# Side-chain swaps in a minibinder against a DUF503 protein

A leucine sits on a strand of the target, a DUF503 domain-containing protein, amid a nonpolar patch bordered by charged side chains. Facing it is a three-helix minibinder of 82 residues. All structures and binding effects described here are computed, not measured.

Target sequence: MAASRSPPREPNRRADNKNMERNIYVGVARLEVHIEDAHSLKEKRSATRPLVERIRNRHQVLIIEADHQDLHQRAGFAISALSTDPVDLESRLQRVEKTVHETWGGSVLAWDVEIIQV

Starting binder sequence: SEEDEEEEAELGEAFMQFVQEVEEALEEGDSEEAFERILERFLKRVRDILNAYDPDADVDELLERLKEVLREAFREARRRAR

This is the structural model for those sequences.
Amino acid sequence: MAASRSPPREPNRRADNKNMERNIYVGVARLEVHIEDAHSLKEKRSATRPLVERIRNRHQVLIIEADHQDLHQRAGFAISALSTDPVDLESRLQRVEKTVHETWGGSVLAWDVEIIQV
Amino acid sequence: SEEDEEEEAELGEAFMQFVQEVEEALEEGDSEEAFERILERFLKRVRDILNAYDPDADVDELLERLKEVLREAFREARRRAR
């Protein structure tokens, strides 16, 4: 009778981790949007804030606005995320892209994604 | 596995702490030096997490690659000084 109902905890530790390399992936995305009718940095920031906040609130990503101080009608963003599962990263960044299209009423000039195994 | 899920959750929490610190620094107009300090703190947390689940792992190459990827993403986002 295999009564291993109360197995020792150590066999489950088998140290599979000792023979496997850790895989961490970083997903990076570049987003650029066009801001119709922005004529100042204040108007640019006011237009993009709802998008940035929505992305931050919905997704586990870092979003950093690129400094286009001389281009009030264009905003760029660098987006990054980390996971041990590259499928999760692809899905997460696809959901970010969907949020952009649901939220941004203007043109999306660029959306580029790269998944990097570190 | 249950151990893999715990590790992933801890890494996710560490990343979100990193995100929060970077966002606060950028709102304060802080320099690239502030980002580097925040990045180093994050990398130390990642090392601690990975080594808690595999104490003998040598993660130096992974951490250097992670540092470079995040540093590059930050630098591409930032405007050069004028």

That leucine is target Leu62, met at the start by Val19 and Val22 of binder helix 1. Nearby, binder Phe15, Phe42 and Leu66 gather around target Leu82. Each design makes one swap in the parent sequence, meaning the best so far, and is compared with it.

## Glu8 to Arg

What does reversing the charge at binder position 8 do? The design is predicted to bind more weakly. Glu8, in helix 1, lies near the like charge of target Asp88, whereas arginine hydrogen-bonds to target Thr84. That exchange looks favorable, so the contacts do not explain the loss.

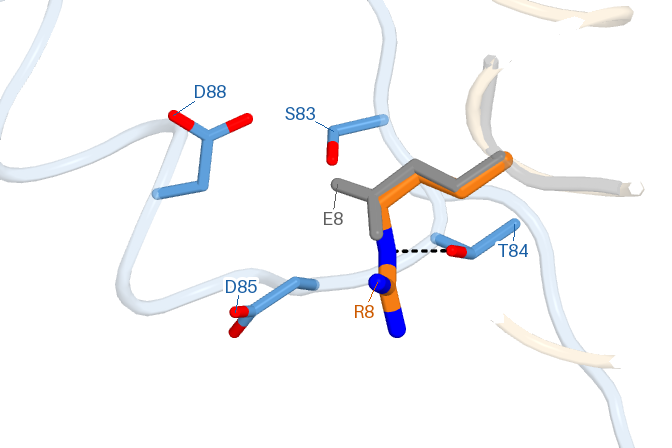
Glu8 to Arg, with the old side chain gray, the new one orange, and target Ser83, Thr84, Asp85 and Asp88 blue. These views use one predicted model apiece and draw its polar contacts as dashes; only those that persist from model to model count as bonds in the text.

## Met16 to Gln

Can glutamine stand in for binder Met16 in helix 1? The swap is predicted to be damaging. Both side chains rest against target Gln60, but the binder shifts its position. Methionine's nonpolar tip may suit this spot better than an amide, which is costlier to take out of water.

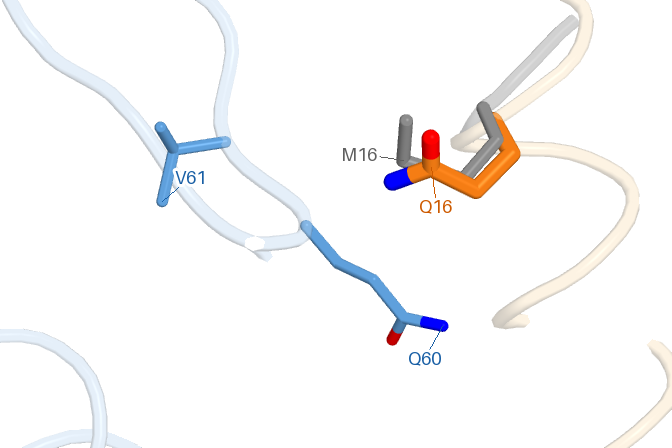
Met16 to Gln beside target Gln60 and Val61.

## Gly12 to Ile

What happens when binder Gly12 becomes isoleucine? The result is a far poorer predicted binder. This helix 1 glycine has no consistent target partner. Isoleucine only grazes target Gln60, Leu82 and Arg92, while binder Phe15 gains contact with target Ser80. The branched side chain may hinder close seating of the helix, though the contacts do not establish this.

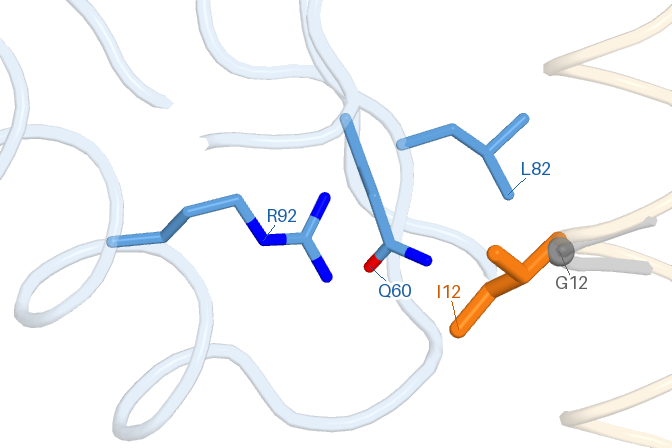
Gly12 to Ile with target Gln60, Leu82 and Arg92.

## Glu7 to Gln

How does neutral glutamine compare with binder Glu7? This design is predicted to bind much more weakly. Glu7, early in helix 1, forms a salt bridge with target Arg22; glutamine finds no lasting partner. The binder moves, and its Glu8 gains a hydrogen bond to the backbone of target Thr84, apparently too little to repay the lost charge pair.

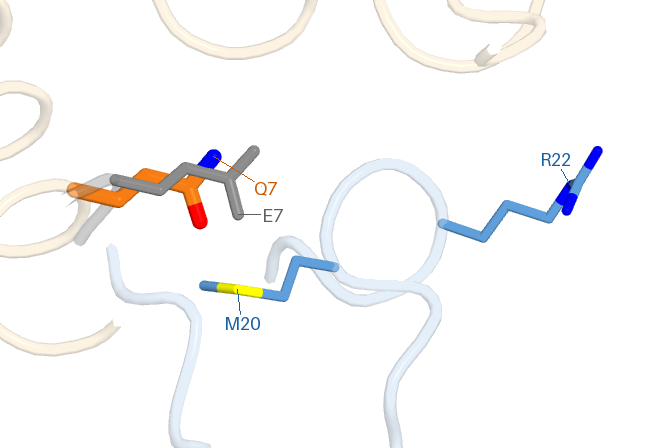
Glu7 to Gln near target Met20 and Arg22.

## Leu62 to Glu

What if the binder's own Leu62, in helix 3, becomes glutamate? The swap is predicted to be severely damaging. Leucine nestles against target Arg22, Ile24 and Val118, but with glutamate the binder cannot be placed reliably. Pressing a charge against nonpolar side chains probably costs more than any attraction to the arginine returns.

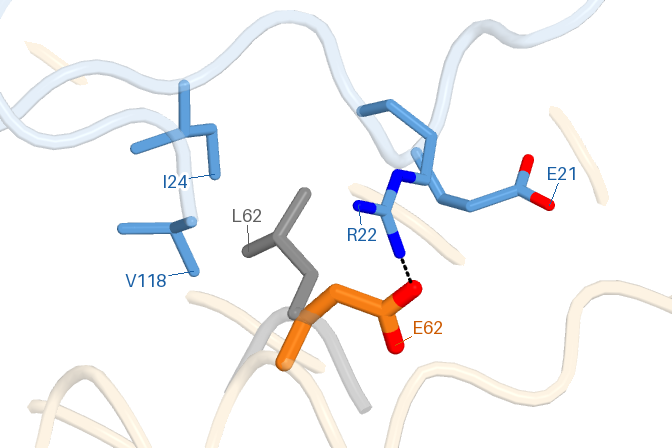
Binder Leu62 to Glu with target Glu21, Arg22, Ile24 and Val118.

## Leu66 to Pro

How does proline fare in place of binder Leu66? Predicted binding is far weaker. Leucine touches target Leu82, while the proline design has no dependable bound arrangement. Proline lacks the backbone NH needed for helical hydrogen bonding, so it may distort helix 3 as well as removing a nonpolar contact.

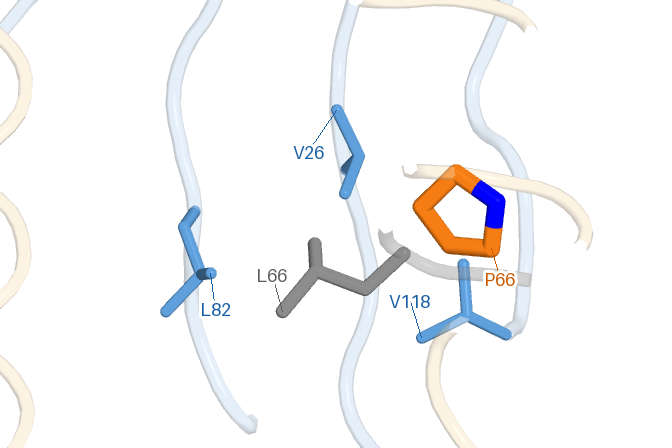
Leu66 to Pro, laid onto the parent's pose, with target Val26, Leu82 and Val118.

## Phe42 to Glu

Can helix 2 take glutamate instead of binder Phe42? The design is a much poorer predicted binder. The ring leans on target Leu82; once it is replaced, the binder's placement becomes uncertain. A carboxylate is likely a poor partner for that leucine and may also unsettle the packing between the binder's helices.

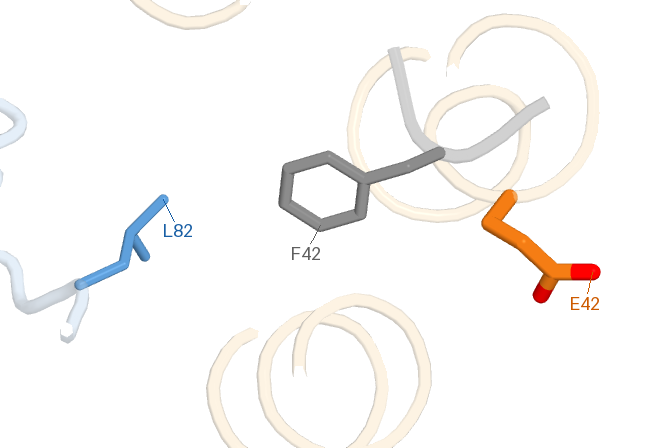
Phe42 to Glu, laid onto the parent's pose, beside target Leu82.

## Val19 to Ala

What comes of trimming binder Val19 to alanine? The design is predicted to bind more tightly and becomes the parent sequence. Valine, in helix 1, touches target Val61 and Leu62, and alanine keeps only the latter. The binder resettles, however: its Phe15 gains target Leu62 and Ser80, and its Met16 gains target Val61. A smaller side chain seems to let its neighbors fit more closely.

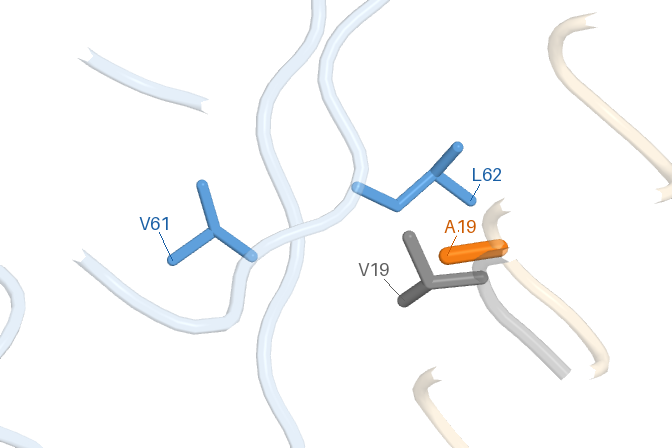
Val19 to Ala against target Val61 and Leu62.

## Phe15 to Tyr

Does it matter if binder Phe15 becomes tyrosine? The swap is predicted to be tolerated, without a clear gain, so phenylalanine stays. Either ring reaches from helix 1 to target Leu62, Ser80, Ala81 and Leu82. Tyrosine adds a hydrogen bond to that serine, but binder Arg65 loses one to the backbone of target Gln117. The changes may cancel.

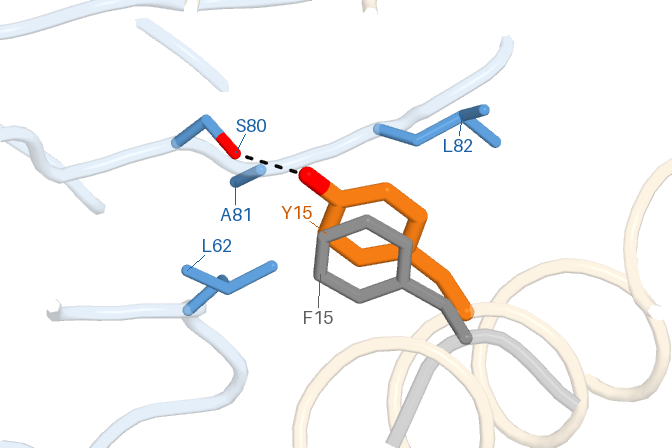
Phe15 to Tyr among target Leu62, Ser80, Ala81 and Leu82.

## Ala73 to Phe

What does phenylalanine do in place of binder Ala73? This swap is predicted to be advantageous, and it joins Ala19 in the parent sequence. From helix 3, alanine reaches only target Val28, whereas the ring also covers target Leu62, Ile64, Ala78, Ile79 and Ser80.

As the binder shifts, its Phe15 picks up target Val61, and its Phe74 gives up target Leu62, Ala78 and Ser80. The new ring appears to take over its neighbor's role and cover this largely nonpolar surface more fully.

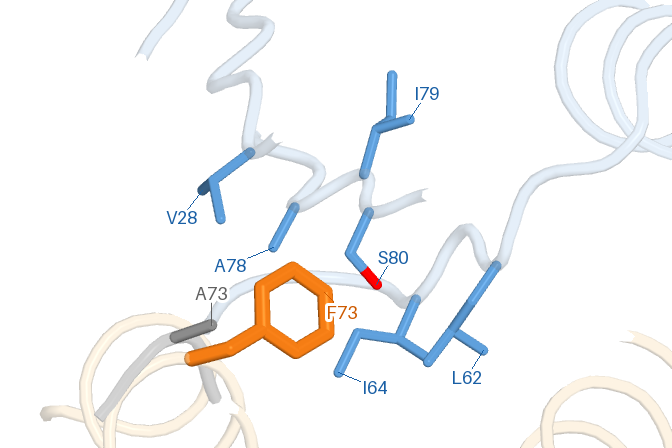
Ala73 to Phe with target Val28, Leu62, Ile64, Ala78, Ile79 and Ser80.

## Asp54 to Ala

What follows when binder Asp54, in a loop, becomes alanine? Predicted binding is about the same, and the swap is not kept. Aspartate only brushes target Lys18 and Arg22, and alanine just skims target Arg13. Such glancing encounters probably contribute little, even between opposite charges.

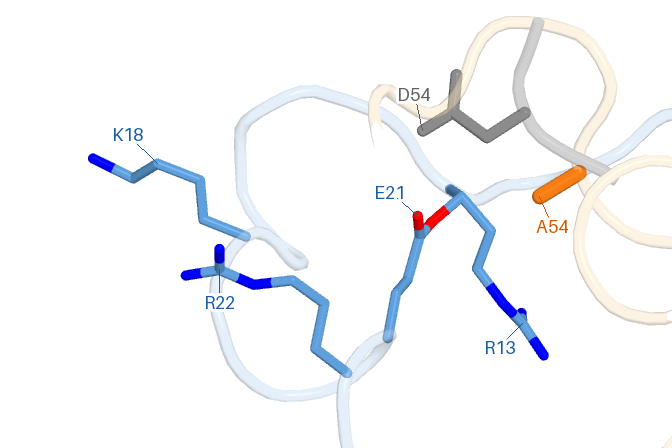
Asp54 to Ala near target Arg13, Lys18, Glu21 and Arg22.

## Glu8 to Arg, alongside Ala19 and Phe73

How does binder Glu8 to Arg behave in the current parent sequence? Here it is predicted to be tolerated, with no clear change, and Glu8 remains. Glutamate now hydrogen-bonds to target Ser83 and Thr84, still close to target Asp88. Arginine instead lies against target Asp85, and binder Met16 loses target Val61.

Relief of charge repulsion might offset those losses, but it brings no net gain in either background. The swap's effect seems to depend on how the binder is seated.

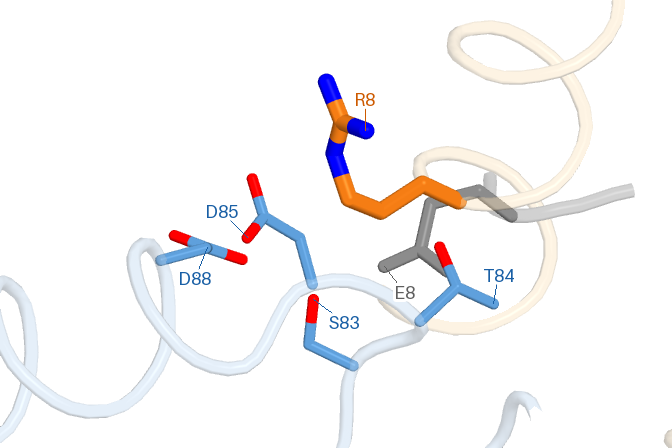
Glu8 to Arg beside target Ser83, Thr84, Asp85 and Asp88.

## Phe73 to Leu

Can leucine do the work of binder Phe73? The design is predicted to bind more weakly. Where the ring lies firmly across the target's strands, leucine makes only light contact with target Arg30, Leu62, Ile64, Ala78 and Ser80. Since alanine also trails phenylalanine, the position seems to need breadth as well as nonpolar character.

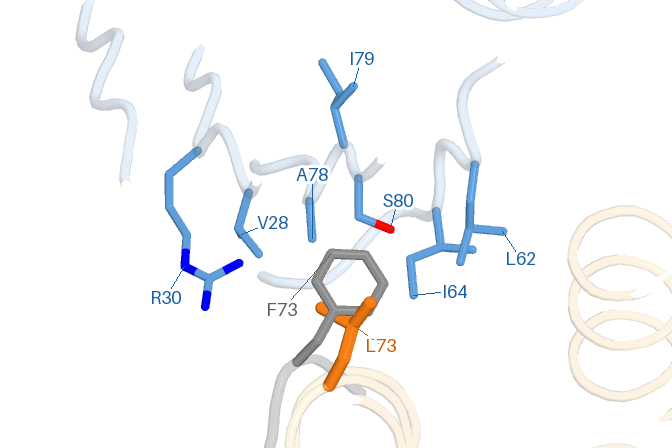
Phe73 to Leu with target Val28, Arg30, Leu62, Ile64, Ala78, Ile79 and Ser80.

## Leu50 to Gln

What is the effect of glutamine at binder Leu50? Predicted binding hardly changes, and leucine is retained. In the parent sequence, this helix 2 residue only skirts target Arg22 and Ile24, and glutamine still grazes the isoleucine. There is probably little packing here to lose.

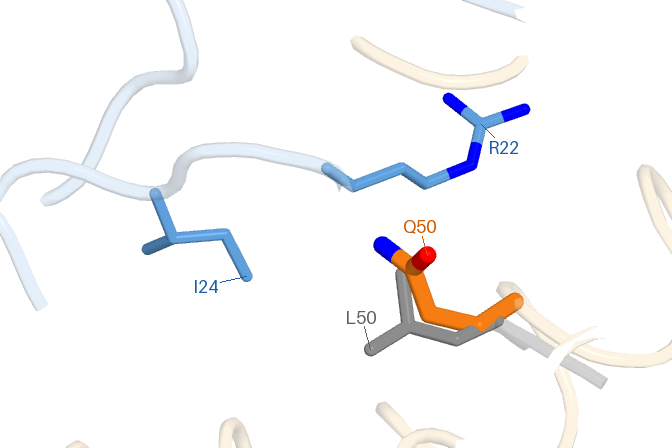
Leu50 to Gln near target Arg22 and Ile24.

## Leu66 to Ile

How does isoleucine compare with binder Leu66? It gives a similar predicted binder and is not carried forward. Leucine contacts target Leu82 and Val118; isoleucine contacts target Ile24 and Val118, and binder Val69 also gains that valine. Unlike proline, isoleucine presumably preserves both the helix and its nonpolar face.

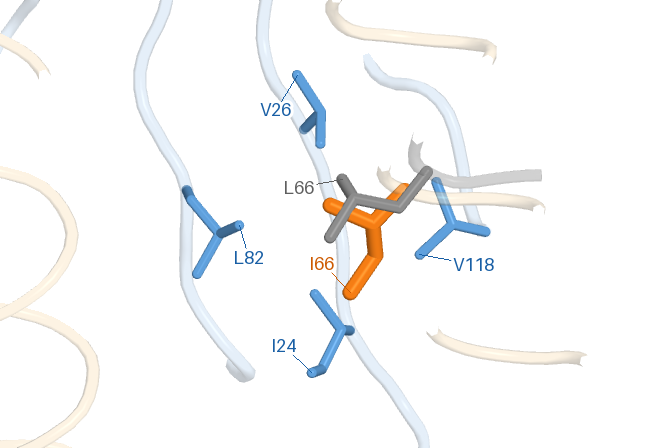
Leu66 to Ile among target Ile24, Val26, Leu82 and Val118.

## Arg82 to Tyr

What if the binder's terminal Arg82 becomes tyrosine? The design is predicted to bind about as tightly, so the parent sequence stands. Arginine scarcely reaches target Gln69 and Asp70, and tyrosine holds no persistent contact. This end of the chain appears to contribute little.

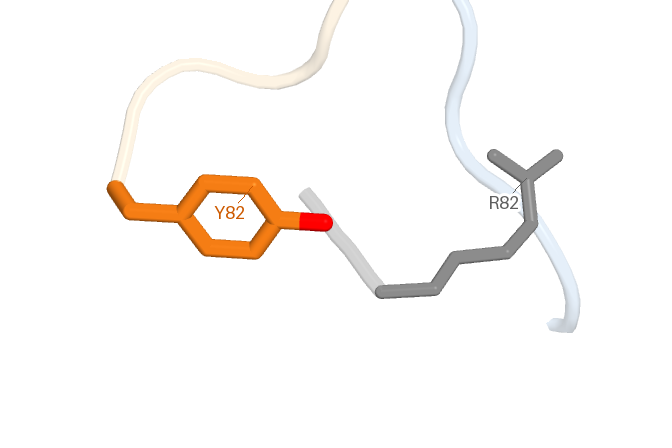
Arg82 to Tyr, with the parent laid onto the new pose and no target residue near enough to draw.

## Ala77 to Leu

What comes of enlarging binder Ala77 to leucine? The swap is predicted to be highly damaging. Alanine, late in helix 3, sits against target Ile64, and leucine keeps that contact while adding target Ala66. The added contact does not explain the loss; perhaps the gap is too narrow to hold leucine without strain.

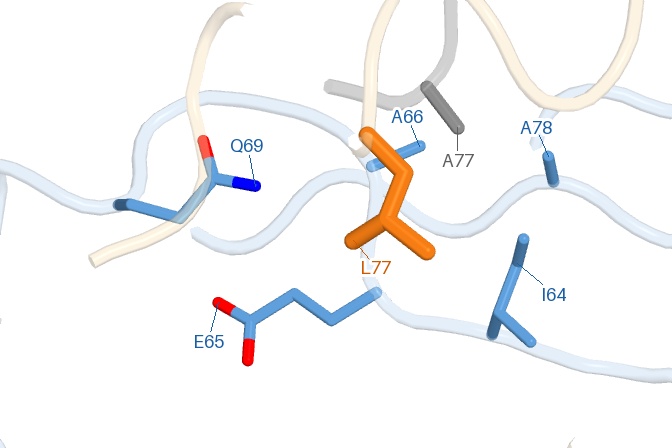
Ala77 to Leu with target Ile64, Glu65, Ala66, Gln69 and Ala78.

## Arg78 to Trp

How does tryptophan fare at binder Arg78 in helix 3? It makes a poorer predicted binder. Neither side chain keeps in touch with the target, yet the binder moves. Its Phe73 loses target Leu62 and Ile64, and its Phe15 loses target Val61, while its Phe74 regains target Leu62. The harm is probably indirect, through displacement of those rings.

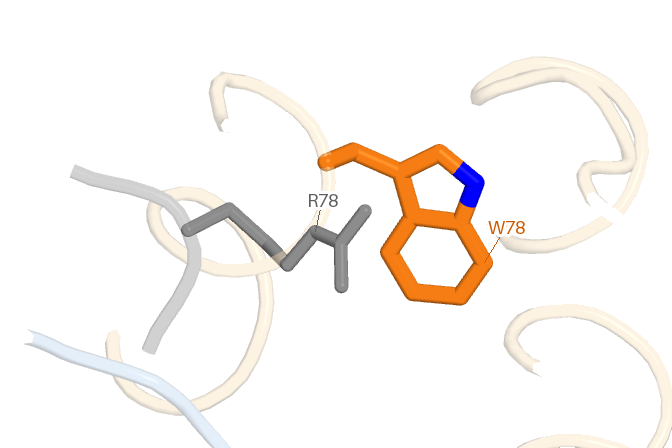
Arg78 to Trp, with the parent laid onto the new pose and no target residue within drawing range.

## What this target wants from a binder

The best design carries Val19 to Ala and Ala73 to Phe, and is predicted to bind far more tightly than the starting binder.

Final binder sequence: SEEDEEEEAELGEAFMQFAQEVEEALEEGDSEEAFERILERFLKRVRDILNAYDPDADVDELLERLKEVLREFFREARRRAR

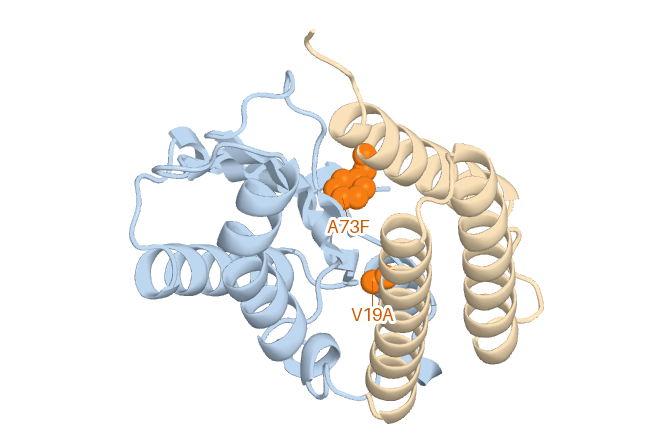
The final complex, with the target pale blue, the binder pale orange, and binder Ala19 and Phe73 as orange spheres.

The predictions favor broad aromatic rings over the target's strands, with binder Phe15 and Phe73 both meeting target Leu62 and Ser80. Tyrosine also serves at position 15, but leucine falls short at 73. Small side chains are preferred at binder positions 19 and 77, facing target Leu62 and Ile64, and glycine is favored over isoleucine at 12.

Nonpolar support surrounds this center. Binder Met16 meets target Gln60 and Val61, binder Val22 and Leu26 meet target Leu62 and Ile64, and binder Phe42 and Leu66 share target Leu82. Binder Leu62 and Val69 between them cover target Ile24, Val26, Ile116 and Val118.

At the rim, the predictions favor acidic partners for the target's arginines. Binder Glu23 and Glu27 pair with target Arg56, though neither is tested by a swap. Binder Glu7 matters in the starting design, although its bridge to target Arg22 is not among the final contacts. Binder Glu8 supplies hydrogen bonds to target Ser83 and Thr84.

The predictions argue against charges in the nonpolar patch, proline within helix 3, and added bulk where a small residue already fits or where it could displace the central rings.